Sizing up side chains in an antibody against a Nonomuraea mobile element protein

A tryptophan in a surface loop was the landmark of this site on a mobile element protein from Nonomuraea. An aspartate sat beside it, with strands and helices nearby. The binder was an antibody Fv, whose heavy chain (HC) and light chain (LC) were mutated by a script. All structures and binding outcomes here were computed, and none was measured.

Target sequence: MGINVELLRHEPPARPLAKGKRQERPVFTVLEQVIDWDGLLPQLLGRVYNSGRTPTIDRIDPHGYVIFDEAQVRSLLVELPQLAKVAHEESEQQMVRELQRLSTACLATPGLQLCFNGD

Starting design: VH: EVQLVESGGGLVKPGGSLRLSCAASGFTISTSVMHWVRQTPEKRLEWVATISPARDKTYFPDSVKGRFTISRDNAKNSLYLQMNSLRAEDTAVYYCARQSSYSQPLNRPDKFVWGQGTTVTVSS VL: DIVMTQTPLSLSVTPGQPASISCKSSQRVNRPTGNSYLNWYLQKPGQSPQLLIYYASNRYSGVPDRFSGSGSGTDFTLKISRVEAEDVGVYYCMQDKKLPFTFGGGTKVEIK

A model of the two together, with the target as the first chain:
């Protein structure tokens, strides 16, 4: 499989944390996801990798994961036209449109994040 | 409204071949991830094949890899499972299943929607 | 492969009483985001499996609120707060984090 993309909402702890303690790990709700069964995203990423024009896109690891905060999603949205330029097939163009839609949705509500999950 | 109707099951001897068909309606298979899942006589469920929507990437567990192939015919809106070198342990009810399109909201997950099943019996 | 182990193998439940089914995975089925890729299906007699719960705890559309899922990581539970006649069948957990996708062995629920 390719790289899956998830729109995340951070959940506060179910009860107040004790003084001086932090939530041990963040809890997220997945609001939306894209499952990259065709492996389109790794191919698209490879076409722009290290181009000098896509530093945020270049952080996406096909074999790991990354979570982008609001500032990083803003940078991603600016870079996505570079990915669109290398999307030659309709399915690839649709993938870029889905990334644009998820990035826009992420920025429309404070506190959302975007996660890229490789294999 | 979404319907999946499997056919082509039957009795076959070990070492034989069989081709299963799945006729889809209420959606276009070219935009969905399609799966085959089987249920043994002991009622165990096993995933056996997947095909991706756009590029026909295929995936199989080791138990059937090299013996089974999955394909689709977009013009007929149909999914196929070609089963070769059949073994007694391949005896099962075979379901085709659809997984929803991209960007599903949480309350409409990209999880399996199943057909009715077709029975394959491999008997020596 | 991720092995999914369900207990018990069968339950006989008096109508209106609760039921609880355990599912344990041999490996974690969560991603770093914390979500568990653990689903529960019900196969009613003579039918194909139907989705009840996804992401361990989310009820699928149309599933009554007497069904609840819980757990994370490797240990998961499906609870039915008050079993009704329409709830009889075989319950399966299933992980879709990692290929090959794998199912638990099933738990048959009957009314006694």
């Amino acid at each position: 499989m390719g790289i899956n993309v998830e729109l995340l909402r951070h959940e506060p702890p179910a009860r107040p944390l004790a003084k001086g303690k932090r939530q041990e790990r963040p809890v997220f709700t997945v609001l939306e996801q894209v499952i990259d069964w065709d492996g389109l995203l790794p191919q698209l990423l490879g076409r722009v990798y290290n181009s000098g024009r896509t530093p945020t896109i270049d952080r996406i690891d096909p074999h790991g994961y990354v979570i982008f905060d609001e500032a990083q999603v803003r940078s991603l949205l600016v870079e996505l036209p570079q990915l669109a330029k290398v999307a030659h097939e309709e399915s690839e163009q649709q993938m870029v449109r889905e990334l644009q839609r998820l990035s826009t949705a992420c920025l429309a509500t404070p506190g959302l994040q975007l996660c890229f999950n490789g294999d | 409204e979404v319907q999946l109707v499997e056919s082509g099951g039957g009795l076959v001897k070990p070492g034989g071949s069989l081709r299963l068909s799945c006729a889809a309606s209420g959606f276009t298979i070219s935009t969905s991830v399609m799966h085959w899942v089987r249920q043994t006589p002991e009622k165990r469920l096993e995933w056996v094949a997947t095909i991706s929507p756009a590029r026909d990437k295929t995936y199989f567990p080791d138990s059937v890899k090299g013996r089974f192939t999955i394909s689709r015919d977009n013009a007929k809106n149909s999914l196929y499972l070609q089963m070769n070198s059949l073994r007694a342990e391949d005896t099962a009810v075979y379901y085709c299943a659809r997984q929803s399109s991209y960007s599903q909201p949480l309350n409409r997950p990209d999880k399996f929607v199943w057909g009715q099943g077709t029975t394959v019996t491999v008997s020596s | 492969d991720i092995v999914m182990t369900q207990t018990p193998l069968s339950l006989s439940v008096t109508p209106g009483q609760p039921a609880s089914i355990s599912c344990k995975s041999s490996q974690r089925v969560n991603r770093p985001t914390g979500n568990s890729y653990l689903n529960w299906y019900l196969q009613k007699p003579g039918q194909s499996p139907q989705l009840l719960i996804y992401y361990a705890s989310n009820r699928y559309s149309g599933v009554p609120d007497r069904f609840s899922g819980s757990g994370s990581g490797t240990d998961f539970t499906l609870k039915i707060s008050r079993v009704e006649a329409e709830d009889v069948g075989v319950y399966y957990c299933m992980q879709d984090k990692k290929l090959p996708f794998t199912f638990g062995g099933g738990t048959k629920v009957e009314i006694k």

Numbering runs sequentially along each chain, with no antibody scheme, and residues without an HC or LC label belong to the target. At the start, Trp37 was surrounded by HC Val33, HC His35, HC Thr50, HC Ser52, HC Tyr59 and LC Phe101. The second HC binding loop held Asp38, while the first LC loop lay across the strands. Each mutant was built on the best design so far, the template, and compared with it.

HC P53L with HC Y59H made the Fv a poorer predicted binder than the start. HC Tyr59 had rested against Trp37 and hydrogen-bonded to its backbone, whereas the smaller histidine only grazed Asp38. HC position 53 made little contact as either proline or leucine. The pose shifted, and HC His35 and HC Thr50 left Trp37 as HC Gln99 met it. A disrupted tryptophan pocket was a plausible cause, though either mutation could have contributed.

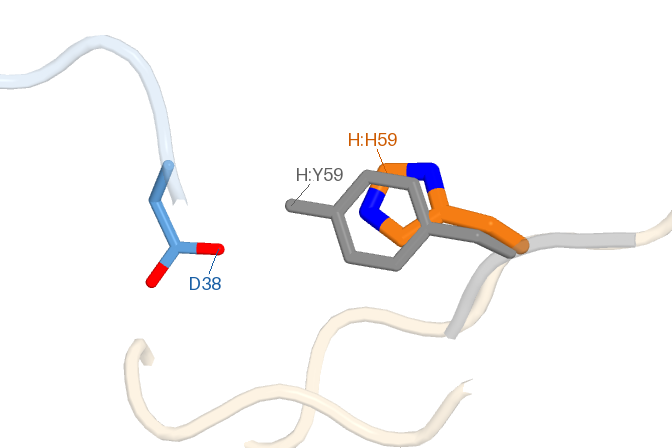
HC Y59H near target Asp38, with the old binder laid onto the new pose, the old side chain gray, the new one orange and the target residue blue. Here and below, any dashes link polar atoms that lie close in one sampled model; the text goes by what most predictions agree on, which may be fewer bonds.

Under HC S52T, the modelled interface became stronger. Threonine kept the serine's contact with Trp37 and its hydrogen bond to Asp38, and HC Ala54 now settled against Asp38 too. The added methyl group may have improved the fit while preserving the useful hydroxyl. Although hydrogen bonds to Arg101 and Glu6 were lost elsewhere, this mutant became the template.

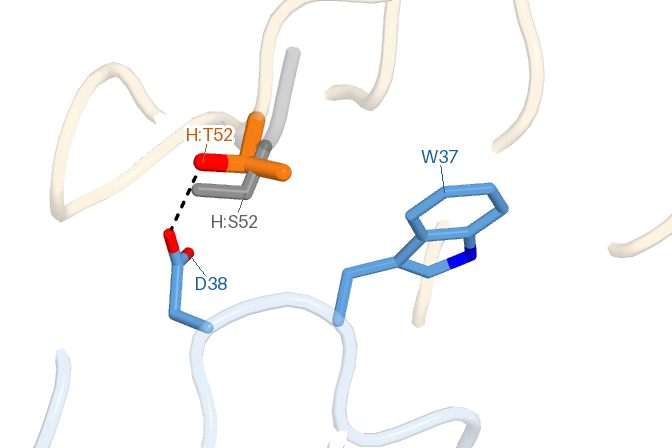
HC S52T beside target Trp37 and Asp38.

The HC R55F mutant was predicted to bind far less strongly than the template. Arginine had formed salt bridges with Glu89 and Glu92 and a hydrogen bond to Gln43, despite the nearby positive charge of Arg47. Phenylalanine kept the backbone bond to Asp38 and touched Leu40, but a neutral ring could not replace those polar side-chain interactions, which probably explained much of the drop. The third HC loop also lost backbone bonds to Gln33 and Ile35.

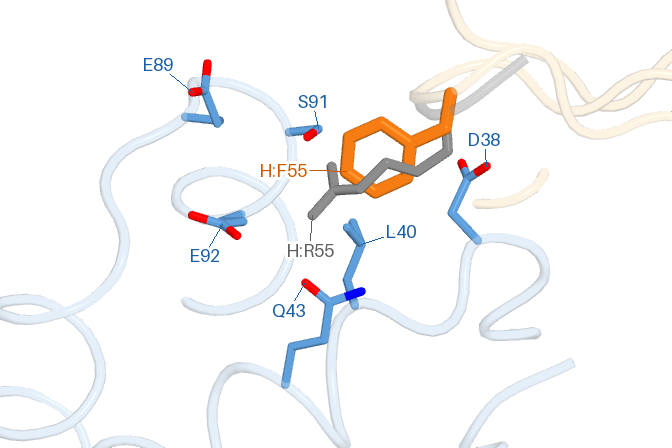
HC R55F among target Asp38, Leu40, Gln43, Glu89 and Glu92.

LC P32L with LC L99N made a much poorer binder in the prediction. Leucine touched Tyr65 as proline had, and the asparagine reached Trp37 from a position with no stable contact before. These contacts did not explain the loss.

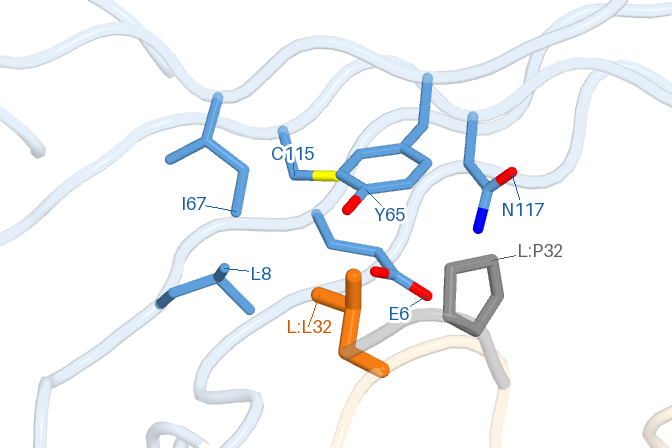
LC P32L near target Tyr65, Ile67 and Asn117.

With HC K57E and HC S103H, the computed interface became far weaker. Lysine had lain against Asp38 and bonded to its backbone, while glutamate hardly reached it and brought a like charge. Histidine stayed against Glu32 but lost the serine's hydrogen bonds to Gln33 and Arg101. Charge repulsion, poorer pairing with the target strand or both could have been responsible.

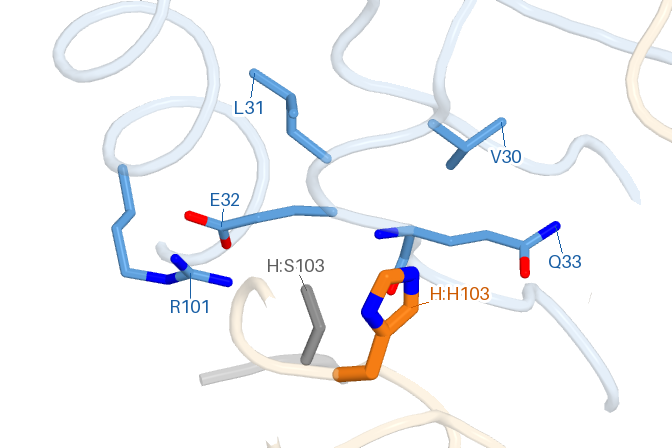
HC S103H beside target Glu32, Gln33 and Arg101.

LC Y37R was expected to bind less strongly than the template. The tyrosine had only brushed Asn4 and Glu6, and arginine gained a hydrogen bond to Gln33. However, HC Ser101 and HC Ser103 lost their backbone pairing with Ile35 and Gln33, and HC Tyr102 left Val34. The local gain apparently came at the expense of the third HC loop.

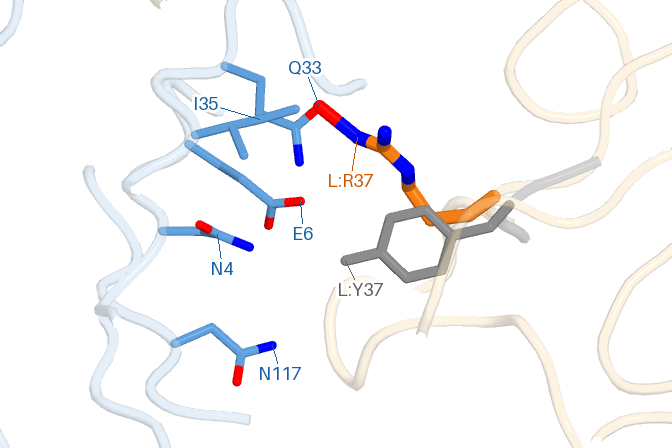
LC Y37R near target Asn4, Glu6 and Gln33.

HC T52Y with LC P32S gave a far poorer predicted binder. The mutant could not be placed reliably on the target, so its contacts were unknown. Tyrosine may have been too bulky for the threonine's place by Trp37 and Asp38, but the loss of the proline against Tyr65 could also have mattered.

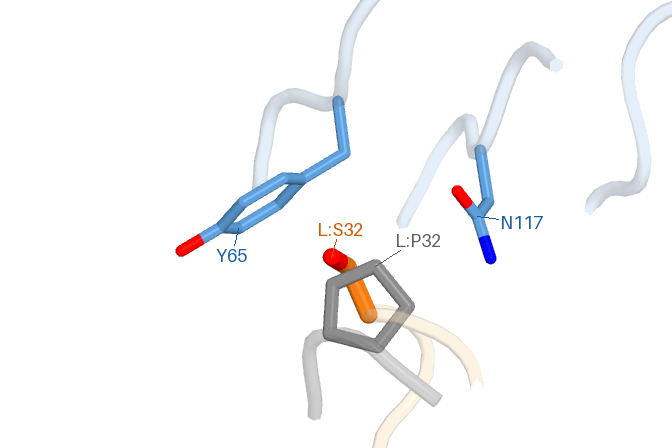
LC P32S near target Tyr65 and Asn117, with the mutant laid onto the template's pose.

Under HC D110G, the modelled interface weakened. The aspartate had touched Ile35, whereas glycine made no lasting contact, and HC Ser103 lost its bonds to Gln33. Glycine allows a backbone more freedom, so it may have loosened the third HC loop.

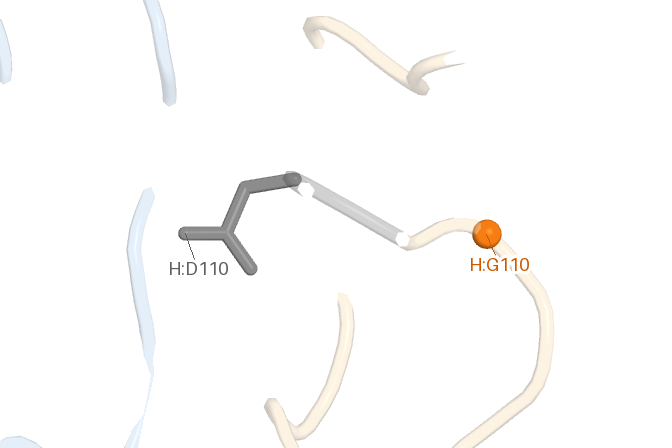
HC D110G with the old binder laid onto the new pose and no target residue close enough to draw.

The mutant combining HC S103H and LC Y37T was predicted to bind less strongly. Histidine again gave up the serine's hydrogen bonds, this time merely skimming Gln33, Gln94 and Arg101. Threonine lost even the tyrosine's faint contacts. Both mutants with this histidine thus lost the pairing with Gln33, although neither tested it alone.

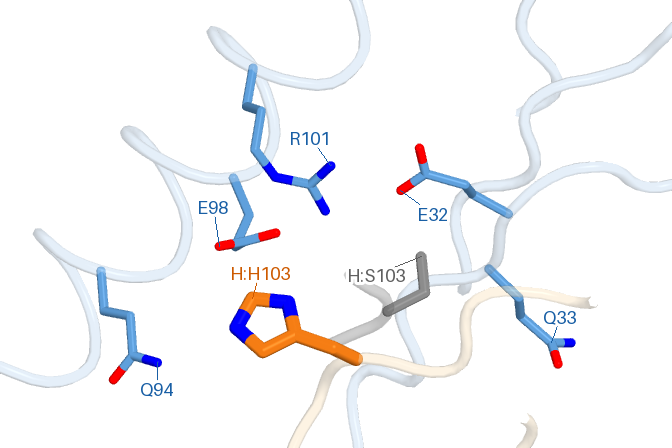
HC S103H among target Glu32, Gln33, Gln94 and Arg101.

HC S100N with LC N35L made the Fv a better predicted binder. The new HC asparagine came just within reach of Trp37, while leucine kept the LC contact with Val30 and offered it a nonpolar partner. Nearby, LC Thr33 gained a hydrogen bond to Glu6 and LC Arg31 one to the Gly118 backbone, though the HC Ser103 side chain lost its bond to Gln33. Better seating of the first LC loop was a reasonable inference, but the mutations were not separated. Both entered the template.

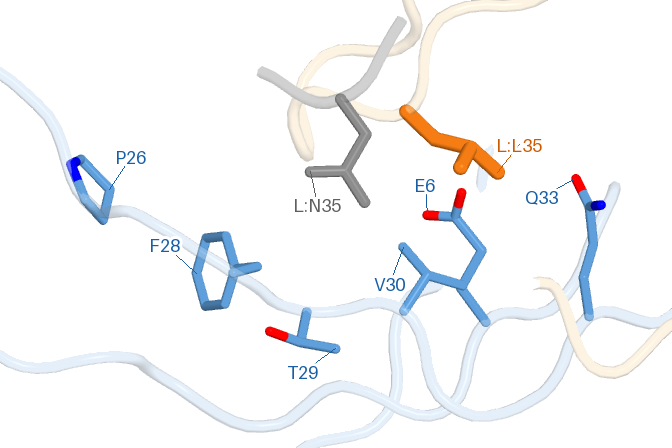
LC N35L near target Glu6, Phe28 and Val30.

Under HC R55Y and HC S103G, the computed interface became much weaker. The arginine's salt bridges vanished, and in a shifted pose the tyrosine met Gln94, Arg97 and Glu98. Glycine lost the backbone pairing with Gln33, while HC Thr52 and HC Ala54 lost their bonds to Asp38. New contacts elsewhere apparently could not make up for these anchors.

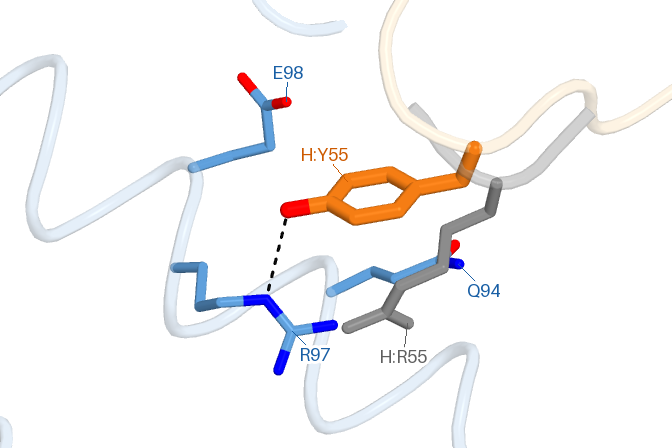
HC R55Y near target Gln94, Arg97 and Glu98, with the old binder laid onto the new pose.

LC P32R with LC L35N was expected to bind far less strongly than the template. Arginine still touched Tyr65. The restored asparagine traded the leucine's Val30 contact for a hydrogen bond to Glu6, and LC Thr33 lost its hold on Glu6 and Leu8. This fitted a useful role for leucine, although the proline was removed at the same time.

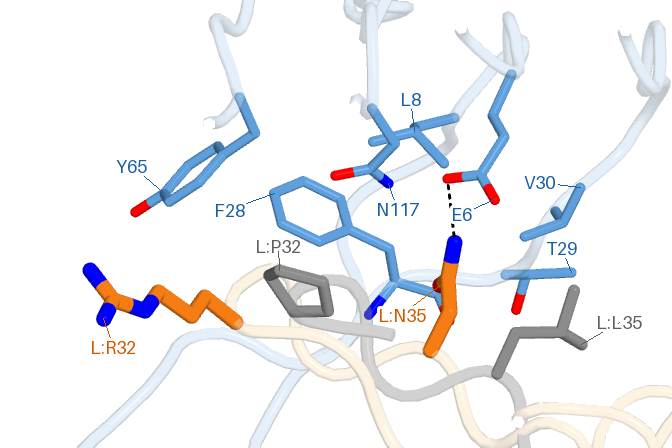
LC L35N and LC P32R near target Glu6, Leu8, Val30 and Tyr65.

LC P32Y alone made a poorer predicted binder. The larger ring reached Arg25 and Ile67 as well as Tyr65, but LC Arg31 lost its bond to Gly118, and HC Ser103 exchanged its Gln33 pairing for bonds to Glu98 and Arg101. Proline restricts the backbone, and that may have been worth more here than extra contact area.

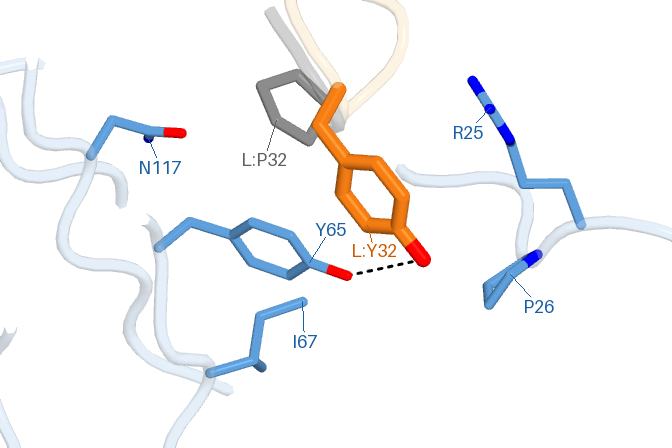
LC P32Y beside target Arg25, Tyr65 and Ile67.

With HC T52Y and HC A54H, the predicted interface became far weaker. No dependable binding geometry emerged, as with the earlier mutant containing HC T52Y. Both replaced residues were small and hydrogen-bonded to Asp38, the alanine through its backbone, so crowding was a likely but unconfirmed cause.

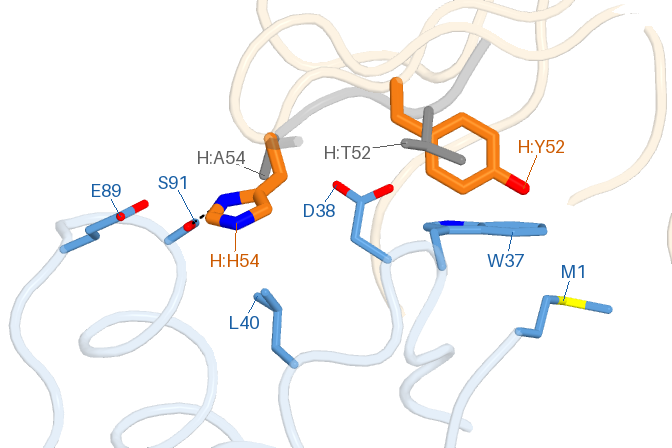
HC A54H and HC T52Y near target Trp37, Asp38 and Leu40.

The LC Y55S mutant was computed to bind much less strongly. Tyrosine had hydrogen-bonded to Gln33, and the short serine made no stable contact. HC Ser103 also lost its pairing with Gln33, and LC Thr33 sat less snugly against Glu6. A hydroxyl was seemingly of little use here without the ring to carry it to the target.

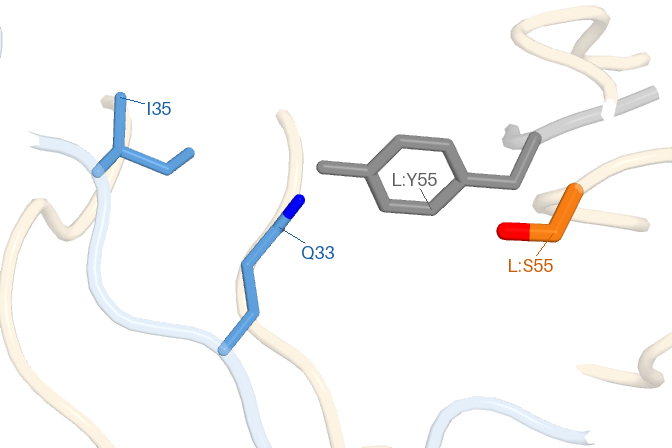
LC Y55S near target Gln33 and Ile35.

HC S103N with HC Q104T made a better predicted binder than the template. Asparagine preserved the backbone pairing with Gln33 and added a hydrogen bond to its side chain. HC position 104 remained at the fringe of Leu31 and Glu32. Elsewhere, HC Leu106 met Thr29 and LC Arg31 bonded to Asn117. The extra bond to Gln33 offered a plausible explanation, though the threonine might also have helped shape the loop. Both mutations were kept.

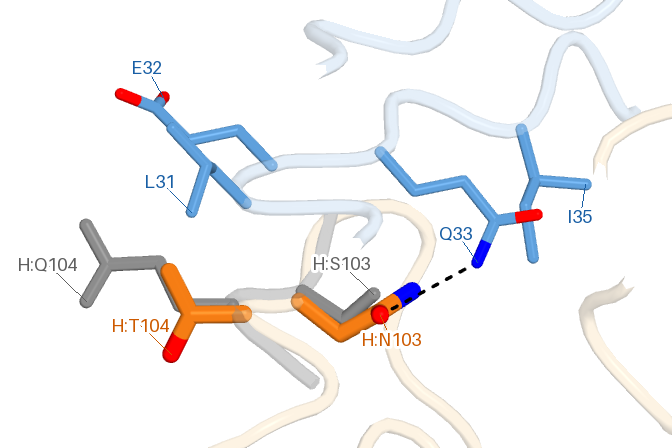
HC S103N and HC Q104T beside target Leu31, Glu32, Gln33 and Ile35.

That mutant was the best overall. It carried HC S52T, HC S100N, HC S103N, HC Q104T and LC N35L, had a confidently modelled interface, and was predicted to bind far better than the start.

Final design: VH: EVQLVESGGGLVKPGGSLRLSCAASGFTISTSVMHWVRQTPEKRLEWVATITPARDKTYFPDSVKGRFTISRDNAKNSLYLQMNSLRAEDTAVYYCARQNSYNTPLNRPDKFVWGQGTTVTVSS VL: DIVMTQTPLSLSVTPGQPASISCKSSQRVNRPTGLSYLNWYLQKPGQSPQLLIYYASNRYSGVPDRFSGSGSGTDFTLKISRVEAEDVGVYYCMQDKKLPFTFGGGTKVEIK

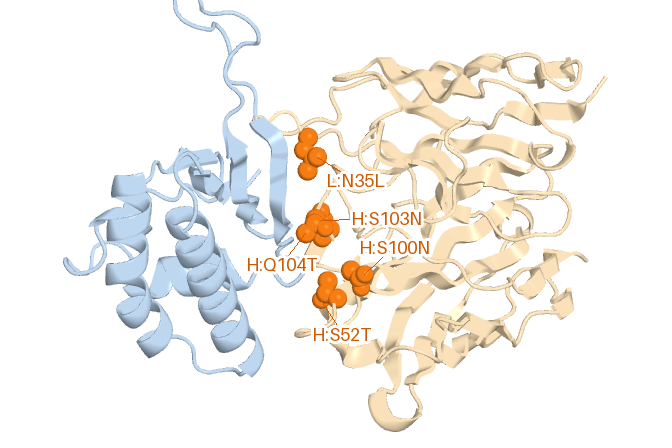
The final complex, with the target pale blue, the binder pale orange and side chains that differ from the start as orange spheres.

For this target, the predictions favored an enclosed Trp37 and a close hold on Asp38. That meant a small hydroxyl-bearing residue at HC 52, with threonine ahead of serine, and arginine at HC 55 to reach Glu89 and Glu92. HC Ala54, HC Lys57 and HC Tyr59 also looked worth keeping, though they were changed only in pairs. Along the strands, the favored designs held Gln33 through LC Tyr55 and backbone pairing from a compact polar residue at HC 103, asparagine in the best case. They also set leucine at LC 35 against Val30 and retained LC Pro32, LC Tyr37 and HC Asp110.

The predictions argued against bulky rings in the second HC loop at positions 52 to 55 and, more tentatively, against negative charge beside Asp38. They also disfavored mutants that gained a new contact while breaking the third HC loop's backbone pairing with the target.